# Side-chain swaps in a minibinder against YbeY

The surface that this binder covered on YbeY, an endoribonuclease from Acidobacteriota, lay where a helix met a set of strands and their loops. The helix offered aromatic rings, a glutamine and arginines, while the strands added hydrophobic side chains and an aspartate. Every structure and binding effect described here was computed, and none was measured.

Target sequence: MLLLNRQRTTRADWDLVRRFLRRLSAELAPSGFSVCLLSDRGIRRYNKQFRGVDQPTDVLSFPVGGPRTGKREYLGDILISVETARDNAGRFGLRLEEELQVLALHGVLHLLGYDHERDHGEMARLERRWTRRLGLPQSLTERARSSR

Starting binder, 69 residues: MKAKVYKGFPNIAALPFLSGLGEDDDSFDKLIKKVAKAKTNKEAKKILKDYAKEHLNEDEYKEFLKLID

Folding the sequences together gives this model.
């Protein structure tokens, strides 16, 4: 597991975030992943080029396909906008570090191959289970329901 | 905005690693565009390696290789 901080727009407890990512790696994603922290401007560049959407977003996940050789393969990379995470944290009454943890969990589930479009709610159920197990305040699914 | 799944690249974290280490944003934007258009992981990896060799010294390049192995 690797944490890269490539933004200076927002401060947070990076040691707390790194400790959570180590736990997330050990319990859910032992084959490894990276998290790259960006500004809204930074992540917008990737969203534009990879998805054709010239807007910021909260998280992008880039799974790496590997050969089926019986070896565990690196899962892929997660890009997170810390600015969008800060704004979300404010809207939902979370600490910034908690929001970053929520986004990282969501990103790792995508790296593992879970996808809303193909699983008819399986990712949402799994996300709620891991949210409880990891001690997070709420899942993205729970948050979407309560945002009314 | 919701999280999105994006497949087909060997290690996209190499792009943020290269960010701010080379020339102006224009050169880096062209790199992102080339990687996004790559048809295969081999092509994407070659594009990243070529950029890294051009812009990084030997020690930095060794660190970069750890991200894409």

A script chose the swaps, all of them in the binder, and each candidate was built on the best design so far and compared with it.

## I32T

The first candidate, I32T, ranked lower than the starting design. In the binder's second helix, I32 had rested against Y46, Q49 and F50 of the target. Threonine is shorter and carries a hydroxyl, so it probably made a poorer partner for those aromatic rings. The candidate could not be placed on the target with confidence, and isoleucine stayed.

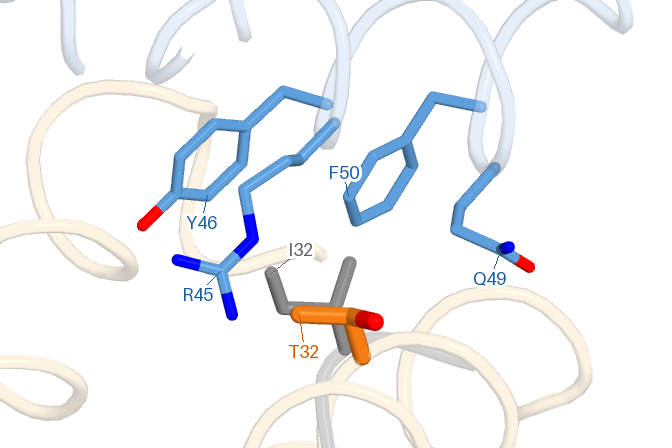
I32T laid onto the earlier pose, with the old side chain in gray, the new one in orange and target R45, Y46, Q49 and F50 in blue. The close-ups each come from a single predicted structure, whose polar contacts are dashed; the text goes by what most predictions agree on, which may be fewer bonds.

## Y6E

With Y6E, the modelled interface improved. The tyrosine, in a binder loop, had lain against target F50, R51 and F62, whereas the glutamate only brushed target P63. Elsewhere, binder N11 settled against target Y74. Giving up aromatic packing is not an obvious route to a gain, and the contacts did not really explain it. This candidate became the best design so far.

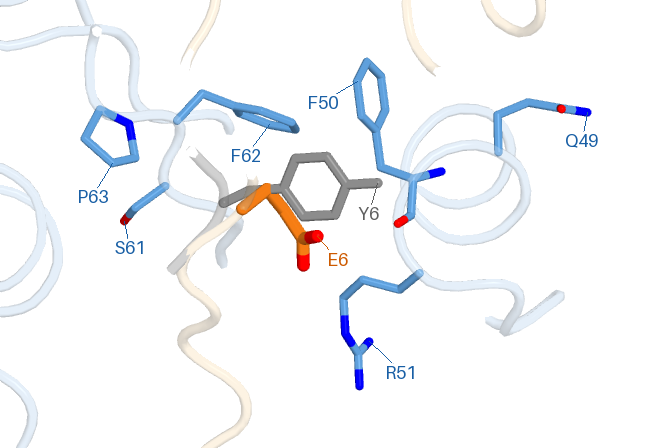
Y6E with target F50, R51, F62 and P63.

## M1Q/F17S

The pair M1Q/F17S was predicted to diminish binding sharply. At the binder's N-terminus, M1 had only grazed target D58, V59, H106 and L140, while F17, in the first helix, had made a backbone hydrogen bond to target R6. No reliable pose emerged. Both swaps replaced a hydrophobic side chain with a polar one, and this candidate could not separate their effects.

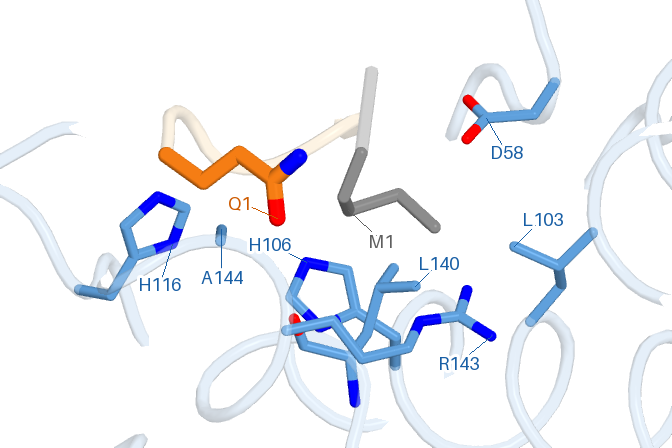
M1Q laid onto the earlier pose, near target D58, H106 and L140.

## L15M/F17G

L15M/F17G ranked far lower than the best design so far. Binder L15 had sat against target Y46 and F50, and F17 had held the backbone bond to target R6. Glycine can still make such a bond, but its flexibility may have loosened the first helix. With the placement uncertain and methionine arriving at the same time, that remained a guess.

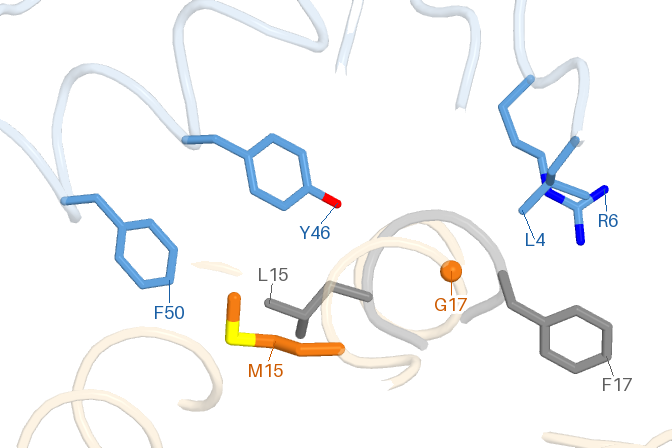
L15M/F17G laid onto the earlier pose, with target L4, R6, Y46 and F50.

## L15T

On its own, L15T was predicted to be very harmful. The leucine's contacts with target Y46 and F50 gave way to a complex with no dependable pose. Threonine puts a hydroxyl beside those rings and, being branched close to the backbone, sits poorly in helices. Either property could have mattered more than its smaller size.

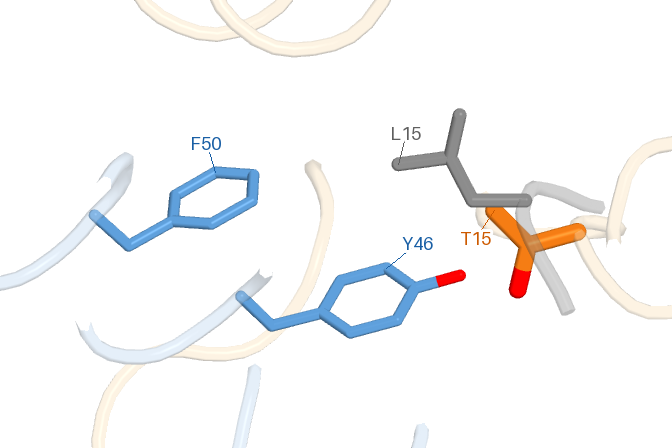
L15T laid onto the earlier pose, beside target Y46 and F50.

## M1H/F17A

The modelled interface deteriorated badly with M1H/F17A. Again the swaps fell on the lightly touching N-terminus and on the residue bonded to target R6, and again the binder's position was unresolved. Alanine favors helices, so glycine-like flexibility could not be the common explanation. Loss of the phenylalanine ring was the shared feature, although it always came with another swap.

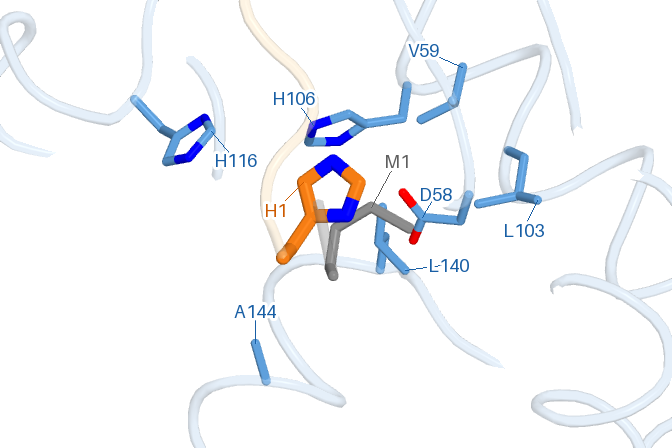
M1H near target D58, V59, H106 and L140.

## I32T with E6 in place

I32T, now made on the design carrying Y6E, ranked lower. This time there was a pose to inspect, and it had shifted. Where isoleucine had packed against target Y46, Q49 and F50, threonine only skimmed the last two. Binder F28 also lost target R45, and binder K33 lost target Q49, suggesting that the isoleucine helped seat the whole second helix.

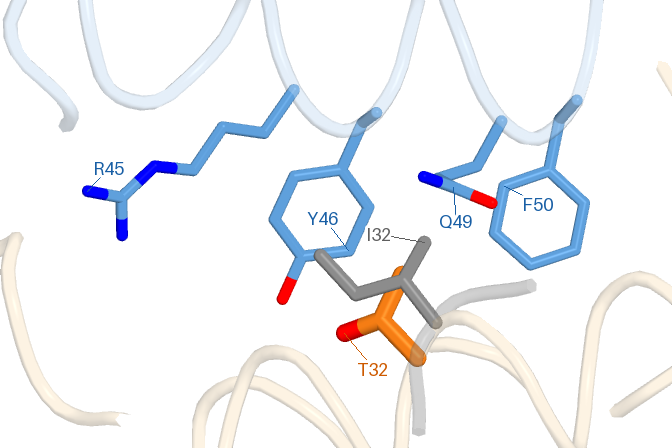
I32T with target R45, Y46, Q49 and F50.

## V5H/F28Y

V5H/F28Y was predicted to be harmful. V5, in the binder's first strand, had made glancing contact with target S61 and P63, and F28, in the second helix, had leaned on target R45. Both replacements were larger and more polar, but the model gave no trustworthy arrangement from which to tell which mattered.

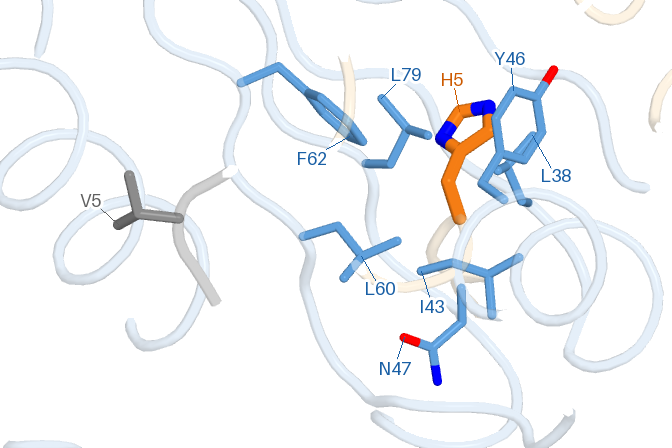
V5H laid onto the earlier pose, with target Y46, L60, F62 and L79.

## P16A

The single swap P16A was predicted to boost binding greatly. In the first helix, proline had packed against target C36 and Y46 and made a backbone hydrogen bond to target R6. Alanine kept the C36 contact and made its backbone bond to target Y46 instead.

Its neighbors gained as well: binder F9 reached target F62, I12 reached target L79, and F17 reached target L4, although binder N11 left target Y74. Proline lacks an amide hydrogen and constrains the backbone, so its removal plausibly let the helix settle more closely onto the target's hydrophobic strands. P16A was carried forward alongside Y6E.

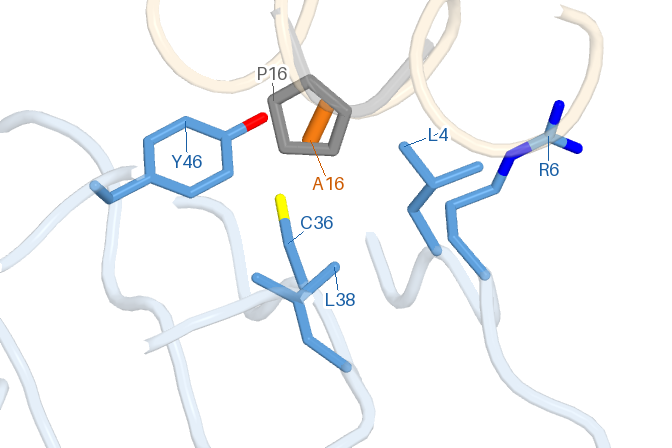
P16A with target L4, R6, C36, L38 and Y46.

## M1Q

By itself, M1Q was predicted to be harmless, with no clear gain. The methionine, which by now packed against target H106 and L140, gave way to a glutamine with a backbone hydrogen bond to target D58. That tolerance pointed toward F17S as the trouble in the earlier pair, though the background had since changed. M1 was retained.

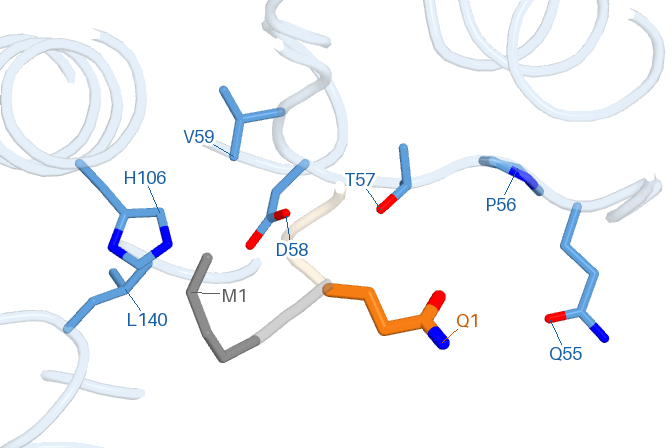
M1Q with target D58, H106 and L140.

## P10Y/A13M

P10Y/A13M ranked lower. Binder P10, in a loop, had hardly met target V64, while the tyrosine lay against target F50 and F62. In the first helix, A13 had made a backbone hydrogen bond to target D77; methionine spread over target L2, L4, S34, V35, C36 and D77, but without that bond. The added packing may not have repaid the lost bond or the loop's lost rigidity, and neither swap was isolated.

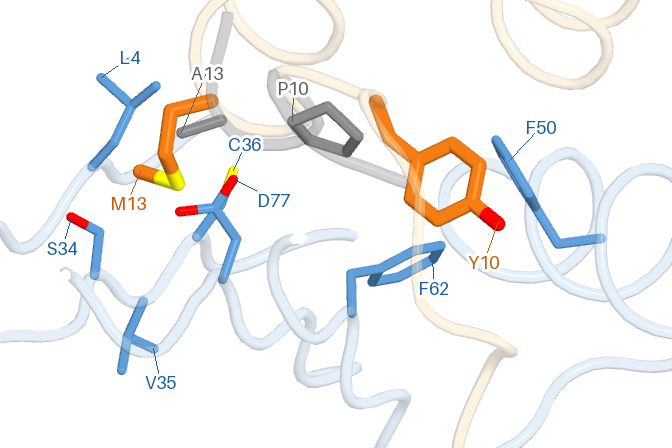
P10Y/A13M with target L4, C36, F50, F62 and D77.

## K33L

Under K33L, the modelled interface deteriorated. Lysine and leucine both packed against target Q49 from the second helix, and binder F28 even gained a contact with target Y46. The contacts offered no explanation, though a flexible, charged side chain may simply have suited this spot beside a polar glutamine better.

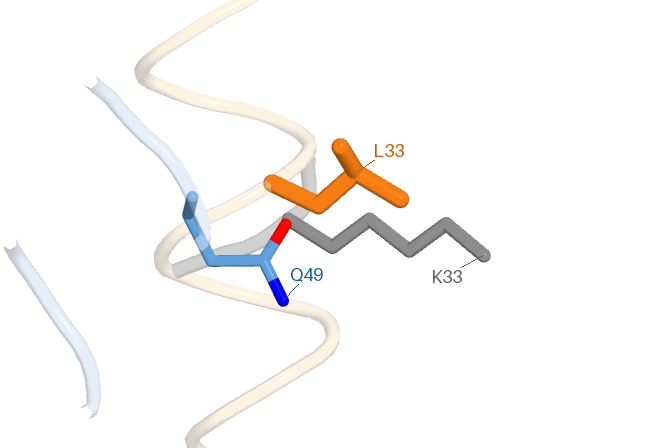
K33L beside target Q49.

## E6Y/L15A

E6Y/L15A was predicted to diminish binding severely. Binder E6 had by then come to rest on target F62, and L15 still lay against target Y46 and F50. The candidate had no convincing pose. Restoring tyrosine undid an earlier gain, which made it a suspect, but the share due to alanine could not be read from this pair.

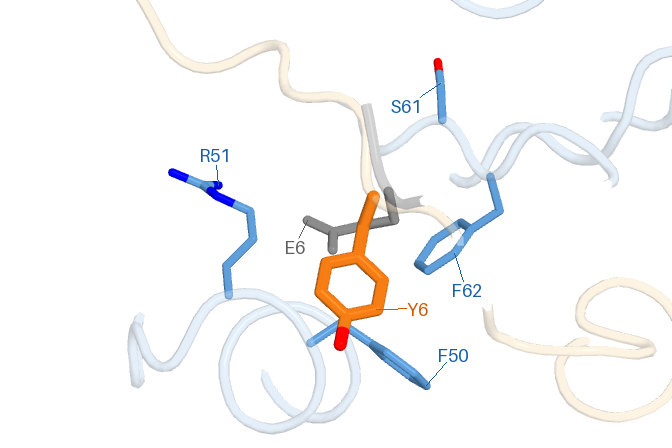
E6Y with target F50, R51, S61 and F62.

## I32H

I32H ranked far lower. The isoleucine had been nestled against target R45, Y46 and Q49, and with histidine the binder could no longer be placed reliably. A flat, polar ring apparently served no better than a small hydroxyl-bearing side chain, which argued for a compact aliphatic residue here.

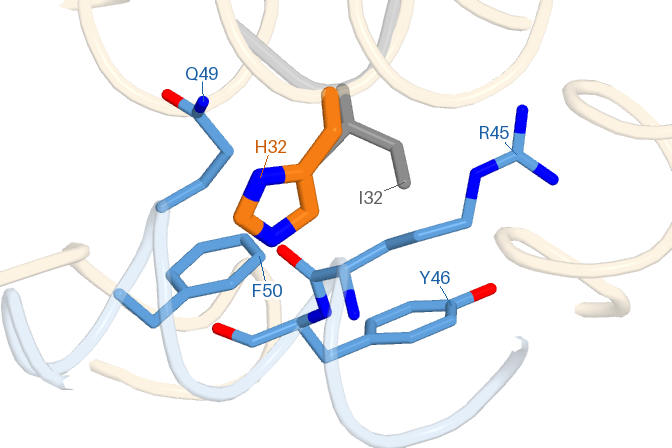
I32H laid onto the earlier pose, with target R45, Y46, Q49 and F50.

## K2E/A36E

Two new glutamates, K2E/A36E, were predicted to be strongly harmful. Near the N-terminus, K2 had touched target T57; glutamate instead packed against target H106 and L140, hydrogen-bonded to target H116 and made a backbone bond to target D58. In the second helix, E36 lay against target Q49 and F50, as alanine had.

Meanwhile, binder V5 lost target P63 and binder I32 lost target Y46. A larger, charged residue against the target's phenylalanine may have disturbed the helix, but the swap at position 2 could also have been responsible.

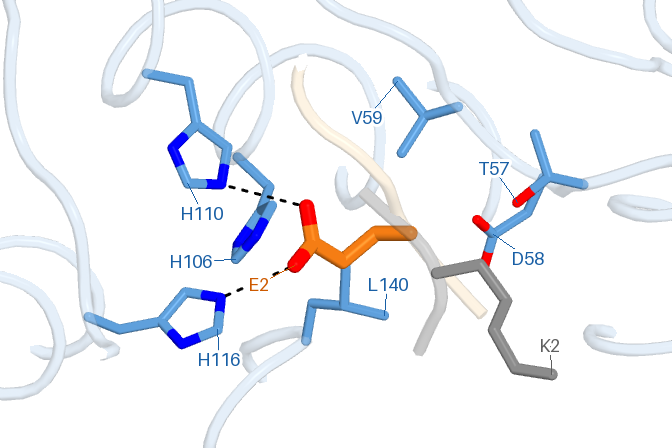
K2E with target T57, D58, H106, H116 and L140.

## L15A/S19E

L15A/S19E was predicted to be helpful. Alanine gave up the leucine's packing on target Y46 and F50, keeping only a faint touch of Y46. In the loop after the first helix, serine had skirted target R6, L38 and Y46, whereas glutamate formed a salt bridge with target R45 and a backbone hydrogen bond to target R6. Binder D29 gained a salt bridge with target R41, while binder F9 lost target F62.

Added negative charge beside these arginines was a plausible source of the gain, but neither swap was tested alone. Leucine at position 15 was evidently dispensable in this setting. Both swaps entered the best design so far.

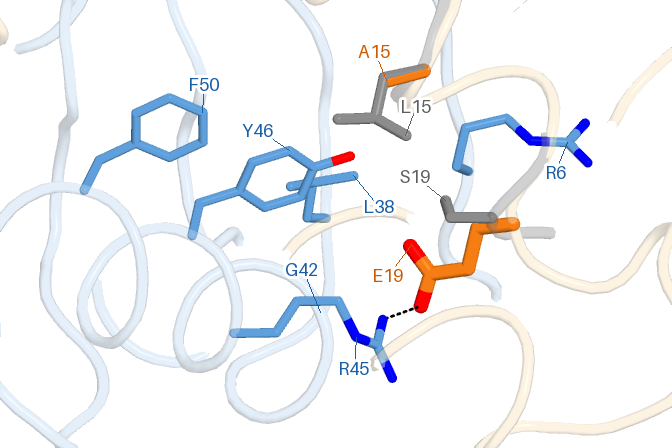
L15A/S19E with target R6, R45, Y46 and F50.

## K4R/A13M

The candidate K4R/A13M ranked lower. In the binder's first strand, lysine had just reached target S61 and H110, while arginine packed against H110 and hydrogen-bonded to its backbone. M13 again covered target L2, L4, S34, V35, C36 and D77, this time keeping its backbone bond to D77.

However, binder I12 lost its own backbone bond to target D77, and binder D29 lost its salt bridge with target R41. Both candidates containing M13 had thus given up a bond to that aspartate, hinting that its bulk displaced the helix, though the partner swaps left this unproven.

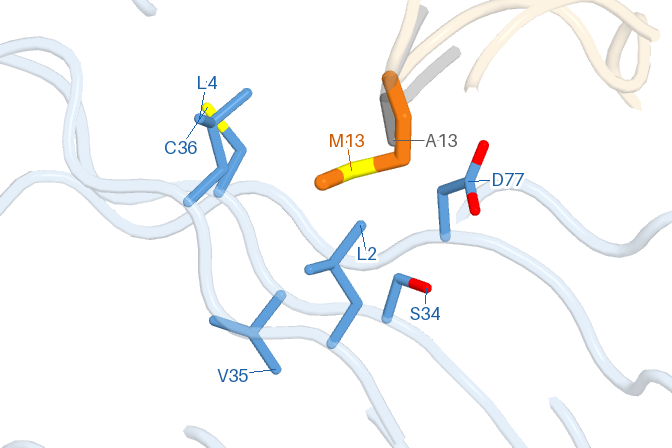
A13M with target L2, L4, S34, V35, C36 and D77.

## A3E

A3E left the modelled interface about as good as before. Alanine, in the first strand, had grazed target V59, and glutamate extended toward target T57, V59, H110 and H116 without engaging any firmly. The position seemed peripheral, and the swap was not kept.

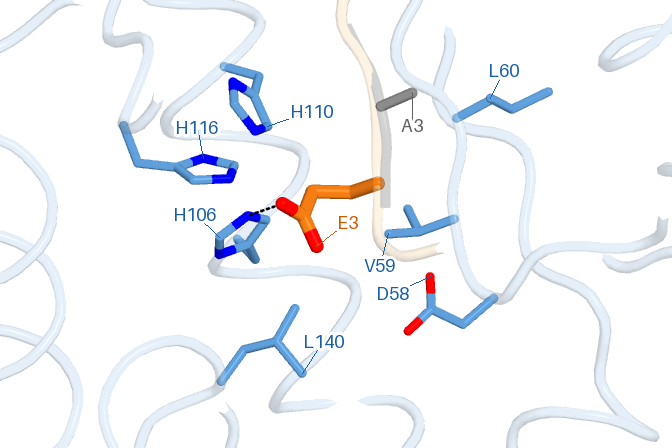
A3E with target V59, H110 and H116.

## E60D

E60D was predicted to be neutral. Neither acid, in the binder's fourth helix, had a lasting contact with the target. Binder K2 picked up a salt bridge with target D58, but the ranking scarcely moved and glutamate stayed.

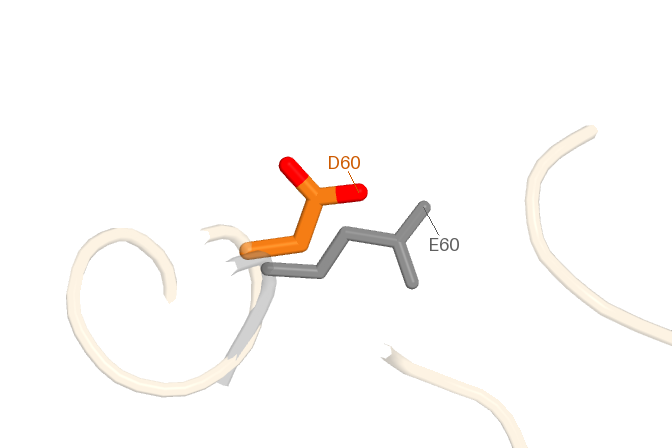
E60D, with no target residue near enough to be drawn.

## The final design

The best design overall carried Y6E/L15A/P16A/S19E. It ranked far higher than the start, and its interface was predicted with confidence.

Final binder: MKAKVEKGFPNIAAAAFLEGLGEDDDSFDKLIKKVAKAKTNKEAKKILKDYAKEHLNEDEYKEFLKLID

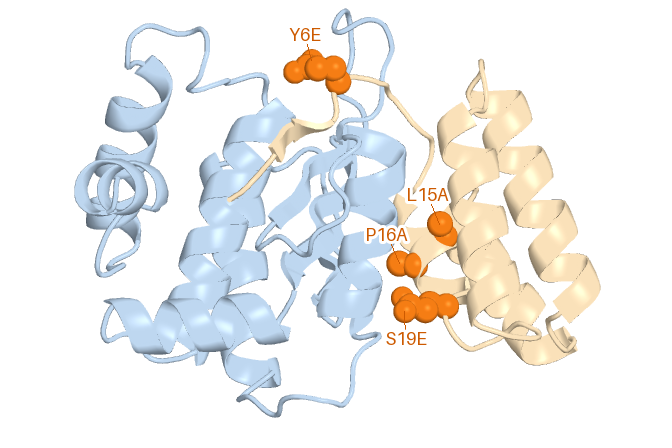
The final complex, with the target in pale blue, the binder in pale orange and the side chains that differ from the start as orange spheres.

## What the predictions favored on this target

The predictions favored hydrophobic packing around target Y46 and F50, bordered by acids. Binder F9 met F50, and binder I12 lay against target Y46, F50, F62, D77 and L79. Along the second helix, binder I32, K33 and A36 covered target Q49 and its neighbors. Position 32 did best as isoleucine and position 33 as lysine, while a small residue remained the safer choice at 36.

The first helix appeared to need a close approach. The backbones of binder I12 and A13 bonded to target D77, alanine at 16 was much preferred to proline beside target C36 and Y46, and binder F17 covered target L4 while its backbone bonded to target R6. At the charged edge, binder E19 paired with target R45, binder D25 and D29 paired with both R41 and R45, and binder F28 packed against R45. Binder position 6 fared better as glutamate than as tyrosine, for unclear reasons.

Single swaps argued against threonine or histidine at binder position 32, threonine at 15 and leucine at 33. Paired swaps warned, less firmly, against removing the ring at 17, adding bulk at 13 or placing an acid at 2 or 36. Extra contacts alone were a poor guide, since several candidates gained them and still ranked lower.